The target is a PqqD family peptide modification chaperone from an Actinomycetes bacterium, and the binder is a nanobody.

Target sequence: MVIWSRAGNVLWRSVPGYLVLATDGGTPSEVFGSGSEVWELLQHPVETEALVTALAEAYSTTVELVRPAVERLLEQLLAGGYVEQTG

Starting nanobody, with residues numbered straight along the chain as shown, not by an antibody scheme: QVQLQESGGGLVQAGSSLRLACAATGSISSFYAMGWYRQAPGKQRGMVAIILRDGSTLYADSVKGRFTISRDNAKNTVYLQMNSLKPEDTATYYCHAVRSRGPILGDDADAYWGQGTQVTVSS

This is the structural model for those sequences.
């Protein structure tokens, strides 16, 4: 069971369909599509399955279709230093 | 095809002000975001300021309170007002814009960069 949360010291802004993230004045990351909704859900610590379930409901689709994209995004956010994981 | 043209750079003394402009060849109201990035020799390109289509703004901590980003949709132009310039602000400044390209769930967008304008701040 993995719990995700936003890292400290992340600058960000979003509009529907677009999110920009930055740390330490470096090159920001731009995230498109449902990534902004993942970031919104991360404002509180959240389990991977809860993220997947929430997005599947929001897009009226199945968790199986959503899970690979959510997991890939979370890995990218972790590699960029924008999120932390526990558990 | 969108093109971005920067202007307003130059050589100034510390404490001076400059105003950069970035003119686009199409309507900027359709962009998700426009902004300014900068790169000094030997450093990575870093964000300076971004303005999103809803008017919200994001600034690097090093420029907060000194720089202001704004846009004029009628002129298809985004501005960076740079006050209280320091030698550490010396860099090539690039305009950046991101436009939606695909459906609501798409991960793709079109990203555009200008050619850059040099800002040099002497002590």
């Amino acid at each position: 069971m993995v719990i995700w949360s936003r890292a400290g010291n992340v600058l960000w802004r979003s509009v529907p369909g677009y999110l920009v993230l930055a740390t330490d004045g470096g090159t920001p990351s731009e995230v498109f599509g449902s990534g902004s909704e993942v970031w919104e859900l991360l404002q509180h610590p959240v389990e991977t399955e809860a993220l997947v379930t929430a997005l599947a409901e929001a897009y009226s689709t199945t968790v199986e279709l959503v899970r690979p994209a959510v997991e890939r995004l979370l890995e990218q956010l972790l590699a960029g230093g924008y999120v932390e994981q526990t558990g | 095809q969108v093109q971005l043209q920067e202007s307003g750079g130059g050589l100034v003394q510390a404490g001076s002000s400059l105003r950069l402009a970035c003119a686009a060849t199409g309507s900027i109201s359709s962009f998700y975001a426009m902004g300014w990035y900068r790169q000094a020799p030997g450093k990575q390109r870093g964000m300076v300021a971004i303005i999103l289509r809803d008017g919200s703004t994001l600034y690097a901590d090093s420029v907060k309170g000194r720089f202001t980003i704004s846009r004029d949709n009628a002129k298809n132009t985004v501005y960076l007002q740079m006050n209280s310039l320091k030698p550490e602000d010396t860099a090539t400044y690039y305009c950046h814009a991101v436009r939606s390209r695909g459906p609501i769930l798409g991960d793709d967008a079109d990203a555009y960069w200008g050619q850059g304008t040099q800002v040099t701040v002497s002590s």

Structures and binding effects on this page were all computed; none was measured.

The first mutant carried p.Tyr32Asn in CDR1 and p.Ile104Asn in CDR3. Once the pair was introduced, the binder became a tighter binder by prediction, a plain gain, and the mutant became the new reference. Tyr32 had packed against the target's Gly17 and Tyr18; Asn32 kept only Tyr18. Residue 104 went from grazing the target's Gly33 to light contact with Phe32, Gly33 and Ser34. Nearby, the binder's Pro103 and Leu105 gained hydrogen bonds to target Ser34, while Ile50 and His96 lost some packing. A polar side chain may suit the lightly touched position 104 better than a greasy one, but the two mutations were not separated.

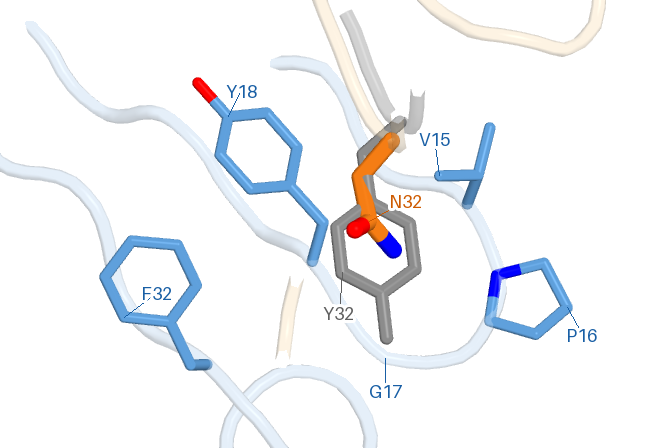
Close-up of p.Tyr32Asn, with the old side chain in gray, the new one in orange and the target's Val15, Pro16, Gly17, Tyr18 and Phe32 in blue. These views use one predicted model apiece and draw its polar contacts as dashes; only those that persist from model to model count as bonds in the text.

The next mutant combined p.Leu58Asn in CDR2 with p.Val98Leu in CDR3. Judged against the reference, the pair was predicted to confer much diminished binding to the target, and the reference stayed. Leu58 had packed on the target's Leu11 and Val20, and Val98 on its Tyr18 and Phe32. With both replaced, the model could not settle on a way for the binder to sit. Asn58 probably gave up greasy contact that a polar side chain could not replace; the part played by Leu98 is unclear.

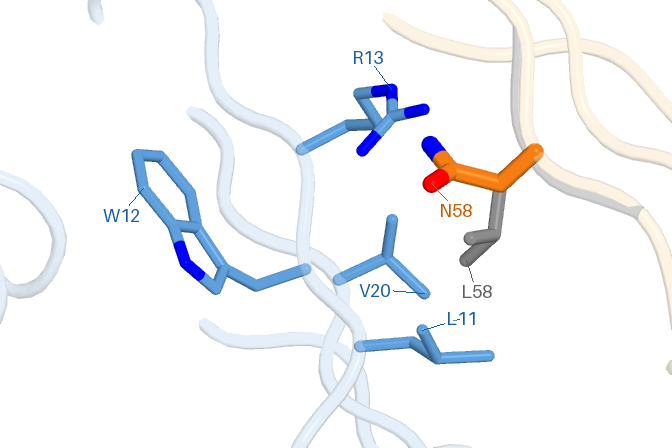
Close-up of p.Leu58Asn, the variant laid onto the earlier design's pose, with the target's Leu11, Trp12, Arg13 and Val20.

Then came p.Ile50Val in CDR2 with p.Leu105Phe in CDR3. Together, within the binding region of the binder, they were predicted to favor binding to the target by a large margin, and the mutant became the reference. Val50 packed on the target's Val20, which Ile50 had only grazed. Leu105 had packed on Ser34, Ala69, Val70 and Leu73 of the target; Phe105 packed on Ser34, Tyr59, Leu65, Val66 and Ala69, all in helices. Tyr37 also gained a hydrogen bond to target Glu30, and Met47 gained packing on Val20 and Glu30. The broad aromatic ring probably suited this largely greasy helical surface, though the smaller Val50 may have contributed.

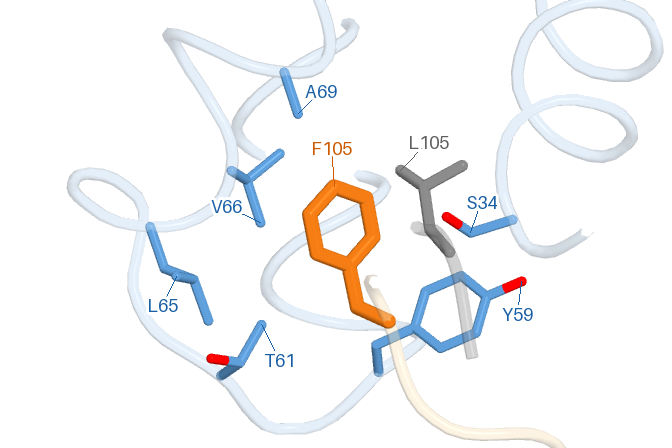
Close-up of p.Leu105Phe, the old binder laid onto the new pose, with the target's Ser34, Tyr59, Thr61, Leu65, Val66 and Ala69.

p.Ala33Val in CDR1 was tried with p.Arg53Met in CDR2. Introducing them into the binder sharply decreased its predicted affinity for the target, so the reference was kept. Ala33 had packed on the target's Tyr18, while Arg53 had only brushed its Val15. No trustworthy pose emerged for the mutant. Valine is bulkier than alanine and may have crowded Tyr18, but the loss of arginine's charge cannot be ruled out as the cause.

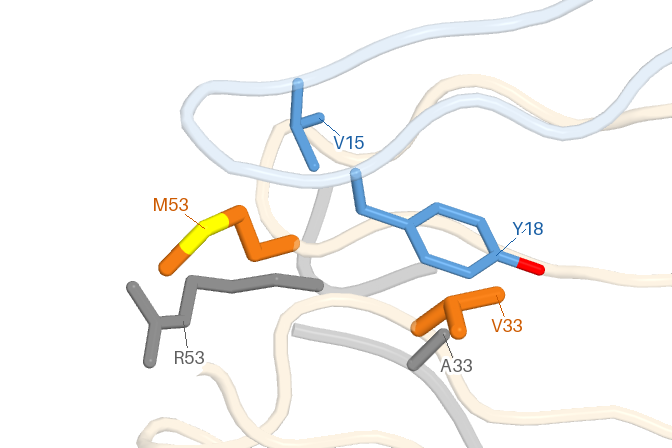
Close-up of p.Ala33Val and p.Arg53Met, with the target's Val15 and Tyr18.

Another mutant paired p.Phe105Trp with p.Gly106Glu, both in CDR3. The model said that the two together greatly weakened the interface with the target, and the reference did not change. Trp105 still packed on the target's Tyr59, Leu65, Val66 and Ala69, and its backbone hydrogen-bonded to Ser34. Glu106 touched Gly33 and Ser34 only lightly, while Asp107 gained contacts with Phe32. Elsewhere, Met47 lost its packing on target Glu30, Val50 on Val20 and Leu58 on Pro28. The larger tryptophan may have been accommodated at the expense of CDR2, although the added negative charge at 106 is an equally open explanation.

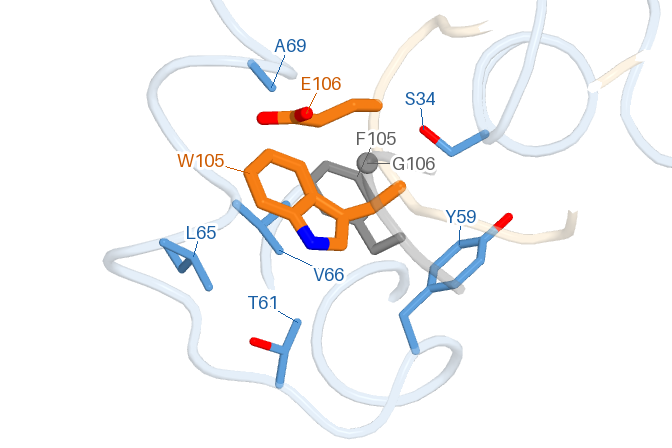
Close-up of p.Phe105Trp and p.Gly106Glu, with the target's Ser34, Tyr59, Thr61, Leu65, Val66 and Ala69.

p.Asp54Met in CDR2 and p.Ser100Gln in CDR3 were introduced together. The double variant was annotated as strongly affinity-lowering, again a prediction, and was not carried forward. In the reference, Asp54 packed on the target's Val15, and the side chain of Ser100 hydrogen-bonded to the backbone of target Gly17. The model lost its confidence in any placement of the mutant. Glutamine can also form hydrogen bonds but is much longer than serine, so it may not have fitted the same spot.

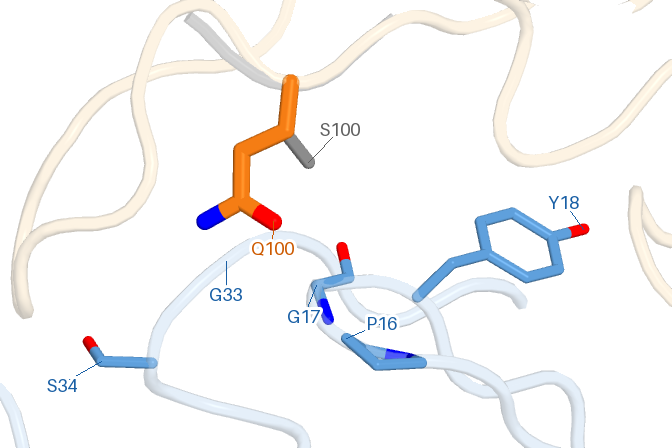
Close-up of p.Ser100Gln, the variant laid onto the earlier design's pose, with the target's Pro16, Gly17, Tyr18, Gly33 and Ser34.

The following mutant had p.Asn32His in CDR1 and p.Leu52Phe in CDR2. Once both were introduced, the binder became a far weaker binder in the model's estimate, leaving the reference in place. The side chain of Asn32 had hydrogen-bonded to the backbone of the target's Pro16 and packed on Tyr18. Leu52 had packed on Arg13, Ser14, Val15 and Tyr18. Neither set of contacts could be placed reliably afterwards. Both new side chains are larger than the old ones, and crowding is a reasonable guess.

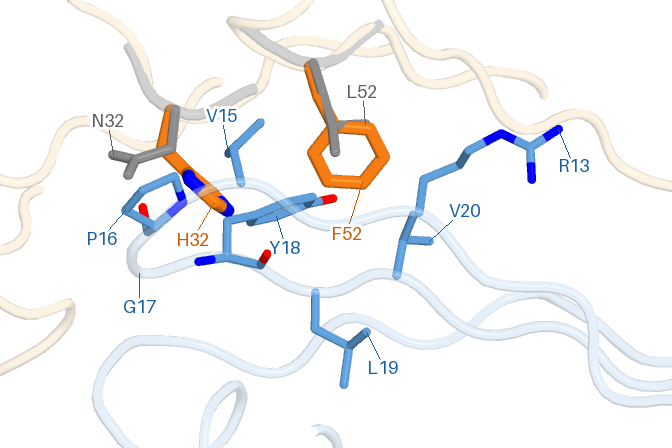
Close-up of p.Leu52Phe and p.Asn32His, the variant laid onto the earlier design's pose, with the target's Arg13, Val15, Pro16, Gly17, Tyr18, Leu19 and Val20.

p.Asn32Tyr, which restored the starting residue in CDR1, was combined with p.Val50Ile, which did the same in CDR2. Judged against the reference, the pair was predicted to confer far poorer binding to the target, and it was dropped. Tyr32 packed on the target's Val15, Gly17 and Tyr18, but the hydrogen bond from Asn32 to Pro16 was gone. Ile50 only skimmed Val20. Tyr37 lost its hydrogen bond to target Glu30, and Met47 its packing on Val20 and Glu30. More aromatic contact at 32 evidently did not make up for these losses, which the bulkier side chains may have caused.

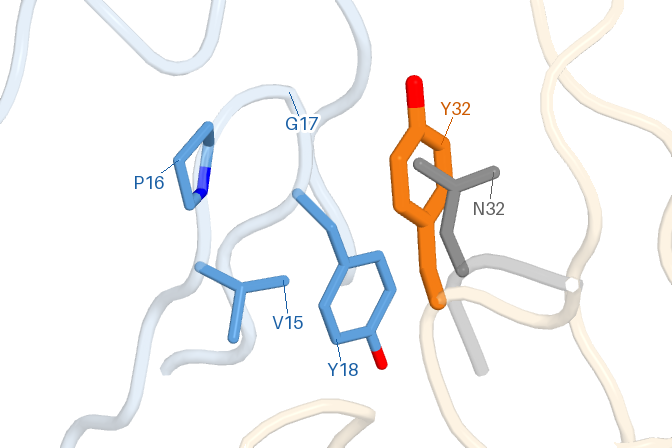
Close-up of p.Asn32Tyr, with the target's Val15, Pro16, Gly17 and Tyr18.

p.Leu58Lys in CDR2 came with p.Asn104Tyr in CDR3. Within the binding region of the binder, this combination was predicted to disfavor binding to the target strongly, so the reference stood. Leu58 had by then been packing on the target's Leu11, Trp12, Arg13, Val20 and Pro28, whereas Asn104 had merely grazed Tyr59. The mutant had no pose worth trusting. A charged lysine was probably a poor match for the mostly greasy patch, and it also faced the like charge of target Arg13.

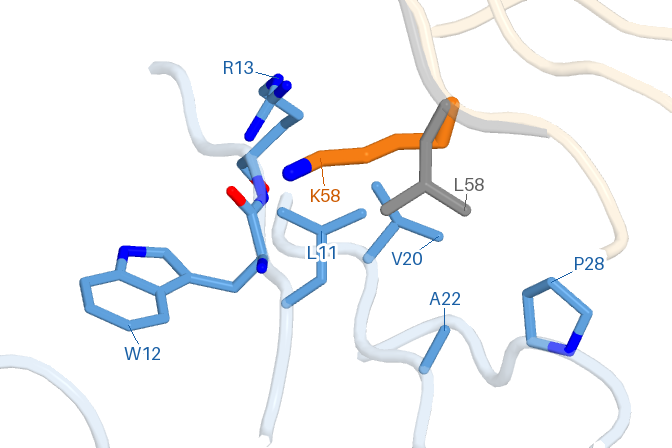
Close-up of p.Leu58Lys, the variant laid onto the earlier design's pose, with the target's Leu11, Trp12, Arg13, Val20, Ala22 and Pro28.

p.Asn32Tyr was tried again, this time with p.Leu58Glu. Introducing the two into the binder decreased its predicted affinity for the target by a wide margin, and the reference was retained. The positions at stake were Asn32, with its contacts to the target's Pro16 and Tyr18, and Leu58, on the patch from Leu11 to Arg13 plus Val20 and Pro28. Again the model gave no dependable pose. Glutamate could in principle have attracted Arg13, but its charge was likely costly beside so many greasy neighbors.

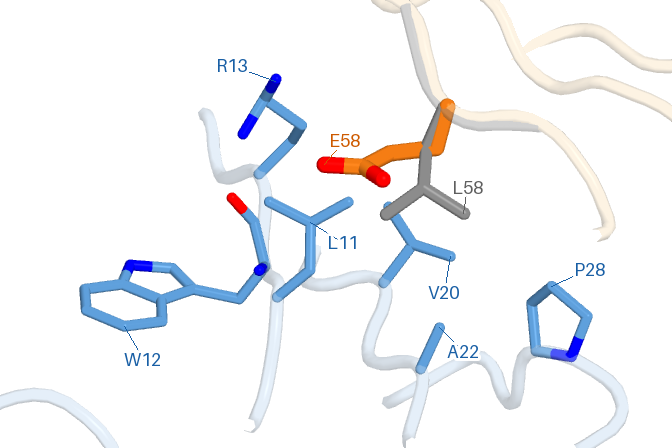
Close-up of p.Leu58Glu, the variant laid onto the earlier design's pose, with the target's Leu11, Trp12, Arg13, Val20, Ala22 and Pro28.

Next, p.Leu52Ile in CDR2 was joined by p.Asn104His in CDR3. The model said that this pair badly weakened the interface with the target, and the reference was unchanged. Yet Ile52 packed on the same four target residues as Leu52, namely Arg13, Ser14, Val15 and Tyr18, and His104 grazed Tyr59 just as Asn104 had. The only listed loss was the packing of Ser56 on target Arg13. These contacts do not account for so large a drop.

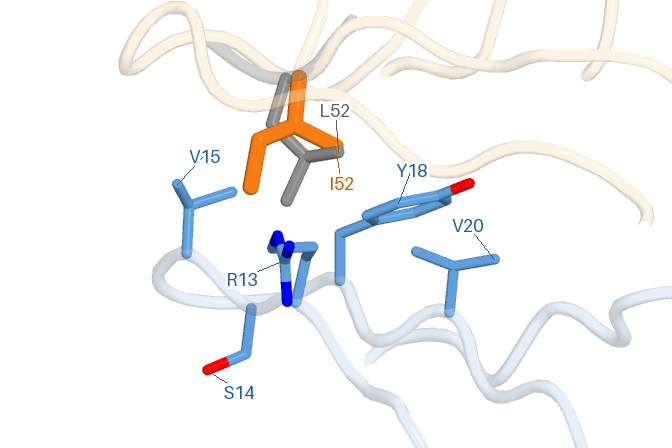
Close-up of p.Leu52Ile, with the target's Arg13, Ser14, Val15, Tyr18 and Val20.

p.Leu52Thr in CDR2 and p.Pro103Leu in CDR3 made up the next mutant. It was annotated as markedly affinity-lowering by prediction and went no further. Leu52 had its usual packing on the target's Arg13, Ser14, Val15 and Tyr18, and Pro103 was in slight contact with Tyr59. The model could not place the altered binder with any assurance. Threonine is smaller and more polar than leucine, so it may have filled this site less well; the effect of replacing the proline was not isolated.

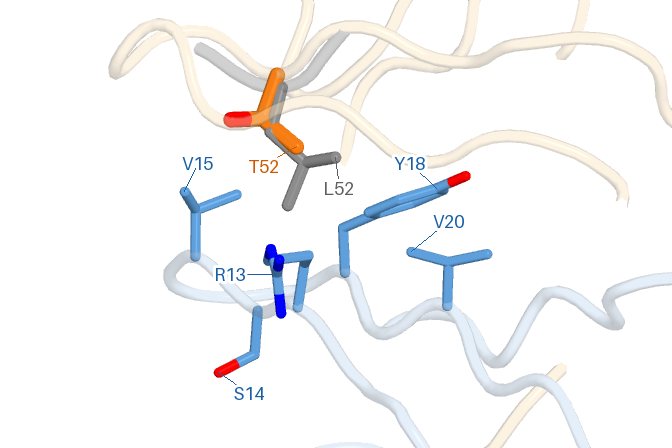
Close-up of p.Leu52Thr, the variant laid onto the earlier design's pose, with the target's Arg13, Ser14, Val15, Tyr18 and Val20.

p.Thr57Val in CDR2 was paired with p.Phe105Ile in CDR3. Once they were introduced, the binder became a much weaker binder according to the model, and the reference remained. Residue 57 kept its backbone hydrogen bond to the target's Arg13, as a bond of that kind does not depend on the side chain. Phe105 had packed on Ser34, Tyr59, Leu65, Val66 and Ala69; Ile105 reached only Ser34 and Val66. The smaller, non-aromatic side chain probably left much of the helical surface uncovered.

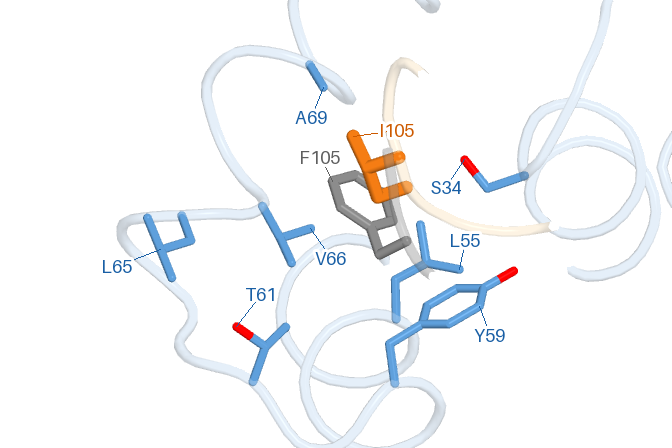
Close-up of p.Phe105Ile, with the target's Ser34, Leu55, Tyr59, Thr61, Leu65, Val66 and Ala69.

p.Arg53Ser and p.Leu58Phe, both in CDR2, were introduced together. Judged against the reference, they were predicted to confer improved binding to the target, a plain step up, and the mutant became the new reference. Ser53 brushed the target's Val15 just as Arg53 had. Phe58 kept all of Leu58's contacts, with Leu11, Trp12, Arg13, Val20 and Pro28, and added Leu21 and Ala22. Some contacts were lost: Ser56 no longer packed on Arg13, Thr57 lost its backbone hydrogen bond there, and Asp61 lost its packing on Gly25. The larger aromatic side chain probably outweighed this by covering more of the greasy patch, though the serine may have helped.

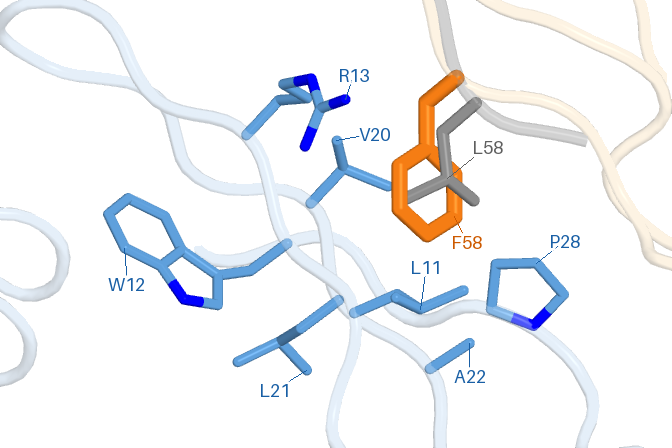
Close-up of p.Leu58Phe, with the target's Leu11, Trp12, Arg13, Val20, Leu21, Ala22 and Pro28.

p.Ser53Gly in CDR2 was then combined with p.Phe105Tyr in CDR3. Within the binding region of the binder, the pair was predicted to be strongly unfavorable for binding to the target, and the reference was kept. Gly53 still brushed the target's Val15. Tyr105, in contrast, held no lasting contact with the target, where Phe105 had packed on five helical residues. Tyrosine is phenylalanine plus a hydroxyl group, and that added polarity may have been unwelcome against a mainly greasy surface.

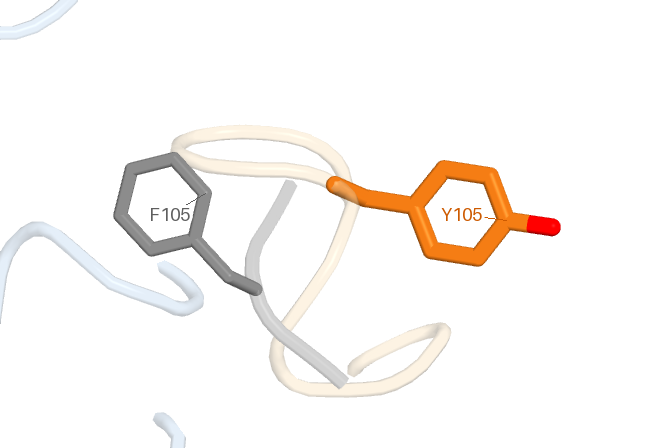
Close-up of p.Phe105Tyr, the old binder laid onto the new pose, with no target residue close enough to be drawn.

p.Asn32Gln in CDR1 was tried with p.Leu52Phe in CDR2. Introducing them into the binder greatly decreased its predicted affinity for the target, so neither was carried forward. Gln32 packed on the target's Val15 and Tyr18 but lost the hydrogen bond to Pro16. Phe52 kept Leu52's contacts and added Val20. Meanwhile Val50 lost its packing on that same Val20, Met47 lost Glu30, and Phe58 lost Leu21. The bulkier Phe52 may have displaced its neighbors, gaining one contact at the cost of several.

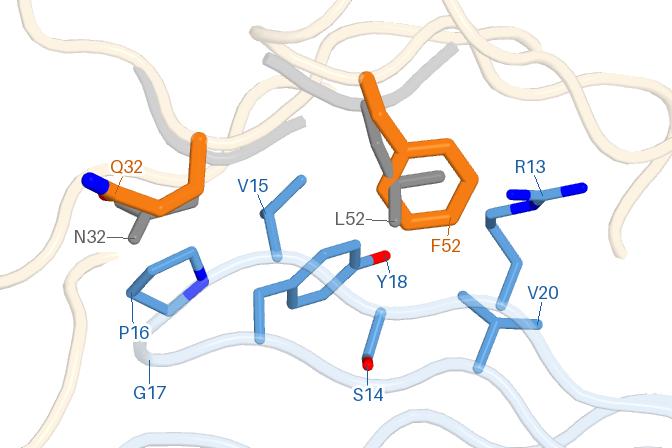
Close-up of p.Leu52Phe and p.Asn32Gln, with the target's Arg13, Ser14, Val15, Pro16, Gly17, Tyr18 and Val20.

Another mutant held p.Ala33Ile in CDR1 and p.Ser53Val in CDR2. The model said that the two severely weakened the interface with the target, and the reference stayed as it was. Ala33 had packed on the target's Tyr18, and Ser53 had lightly touched Val15. The predicted position of the binder was no longer reliable. As with valine earlier, a larger side chain at 33 may have been too bulky against Tyr18, but position 53 had changed in both cases.

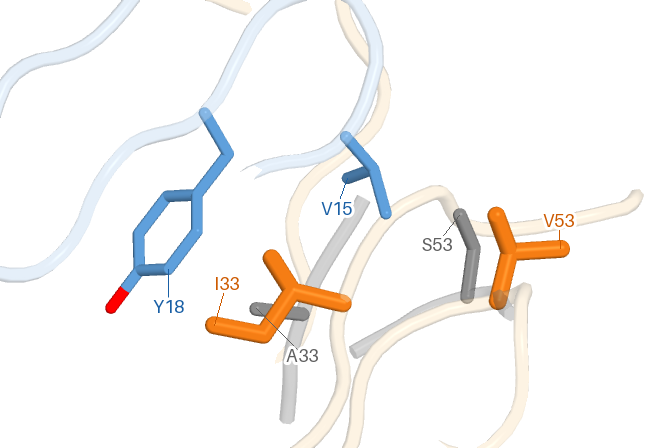
Close-up of p.Ala33Ile and p.Ser53Val, with the target's Val15 and Tyr18.

p.Ser56Gly and p.Phe58Leu, both in CDR2, came next. The double variant was annotated as strongly affinity-lowering in the predictions, and the reference held. Leu58 lost the target's Leu21 and Ala22 while keeping Leu11, Trp12, Arg13, Val20 and Pro28. Gly56 lost the slight touch that Ser56 had on Arg13, and Ala60 no longer packed on Pro28. Thr57 regained its backbone hydrogen bond to Arg13, which did not rescue the mutant. Reduced greasy coverage at 58 fits the result, but the flexible glycine may also have contributed.

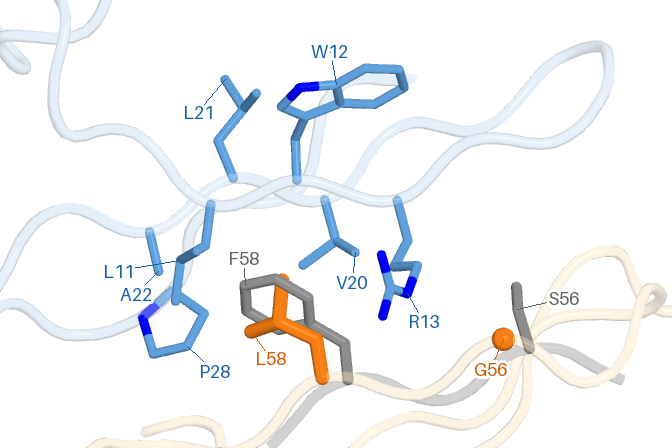
Close-up of p.Phe58Leu and p.Ser56Gly, with the target's Leu11, Trp12, Arg13, Val20, Leu21, Ala22 and Pro28.

p.Leu52Asp was combined with p.Ser53Thr, again in CDR2. Once they were introduced, the binder became a far weaker binder by prediction, and the reference was not replaced. The binder settled in a different pose, in which Asp52 packed only on the target's Pro16 and Thr53 had no steady contact. Leu52's packing on Arg13, Ser14, Val15 and Tyr18 was lost. A small, charged aspartate was probably a poor stand-in for leucine's greasy bulk, even with Arg13 nearby.

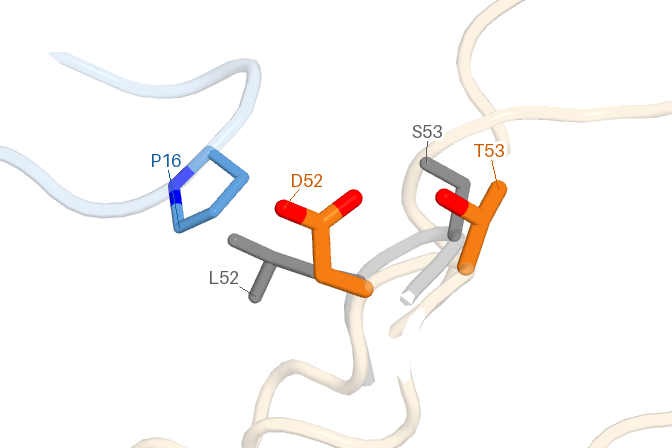
Close-up of p.Leu52Asp and p.Ser53Thr, the old binder laid onto the new pose, with the target's Pro16.

The best design overall was therefore the mutant that introduced p.Arg53Ser and p.Leu58Phe. Relative to the starting nanobody it also carried p.Tyr32Asn, p.Ile50Val, p.Ile104Asn and p.Leu105Phe, and it was predicted to bind far better.

Final sequence: QVQLQESGGGLVQAGSSLRLACAATGSISSFNAMGWYRQAPGKQRGMVAVILSDGSTFYADSVKGRFTISRDNAKNTVYLQMNSLKPEDTATYYCHAVRSRGPNFGDDADAYWGQGTQVTVSS

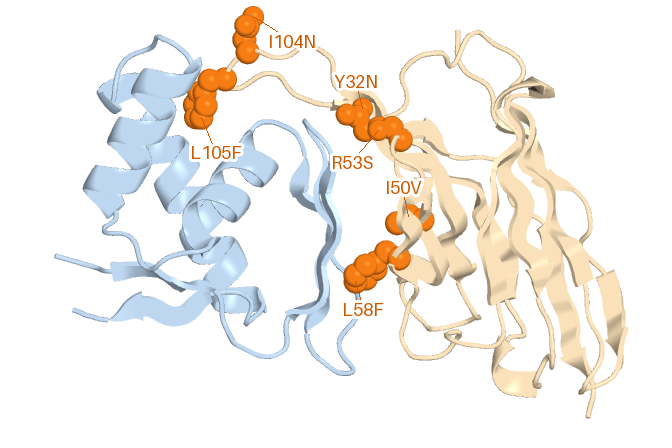
The whole final complex, with the target in pale blue, the binder in pale orange and the side chains that differ from the start as orange spheres.

Taken together, the predictions favored a binder with two aromatic anchors. Phe105 covered the target's helical surface of Ser34, Tyr59, Leu65, Val66 and Ala69; leucine preceded it in a weaker design, and tryptophan, isoleucine and tyrosine all appeared in losing pairs. Phe58 covered Leu11, Trp12, Arg13, Val20, Leu21, Ala22 and Pro28. Asparagine, lysine and glutamate there all accompanied large losses, so polar or charged side chains are best avoided at 58.

Between these anchors, the predictions favored keeping Leu52 on Arg13, Ser14, Val15 and Tyr18, since phenylalanine, isoleucine, threonine and aspartate all came with large losses. They also favored a small Ala33 against Tyr18, a compact Val50 against Val20, and Asn32, whose side chain bonded to the backbone of Pro16. Contacts from Tyr37, Met47 and His96 to Glu30 completed the picture, but those three positions were never varied.

Position 53 made only light contact, and serine was the residue retained there, with no clear reason in the contacts. Every mutant changed two positions at once, so these preferences are patterns across pairs, not proven effects of single mutations.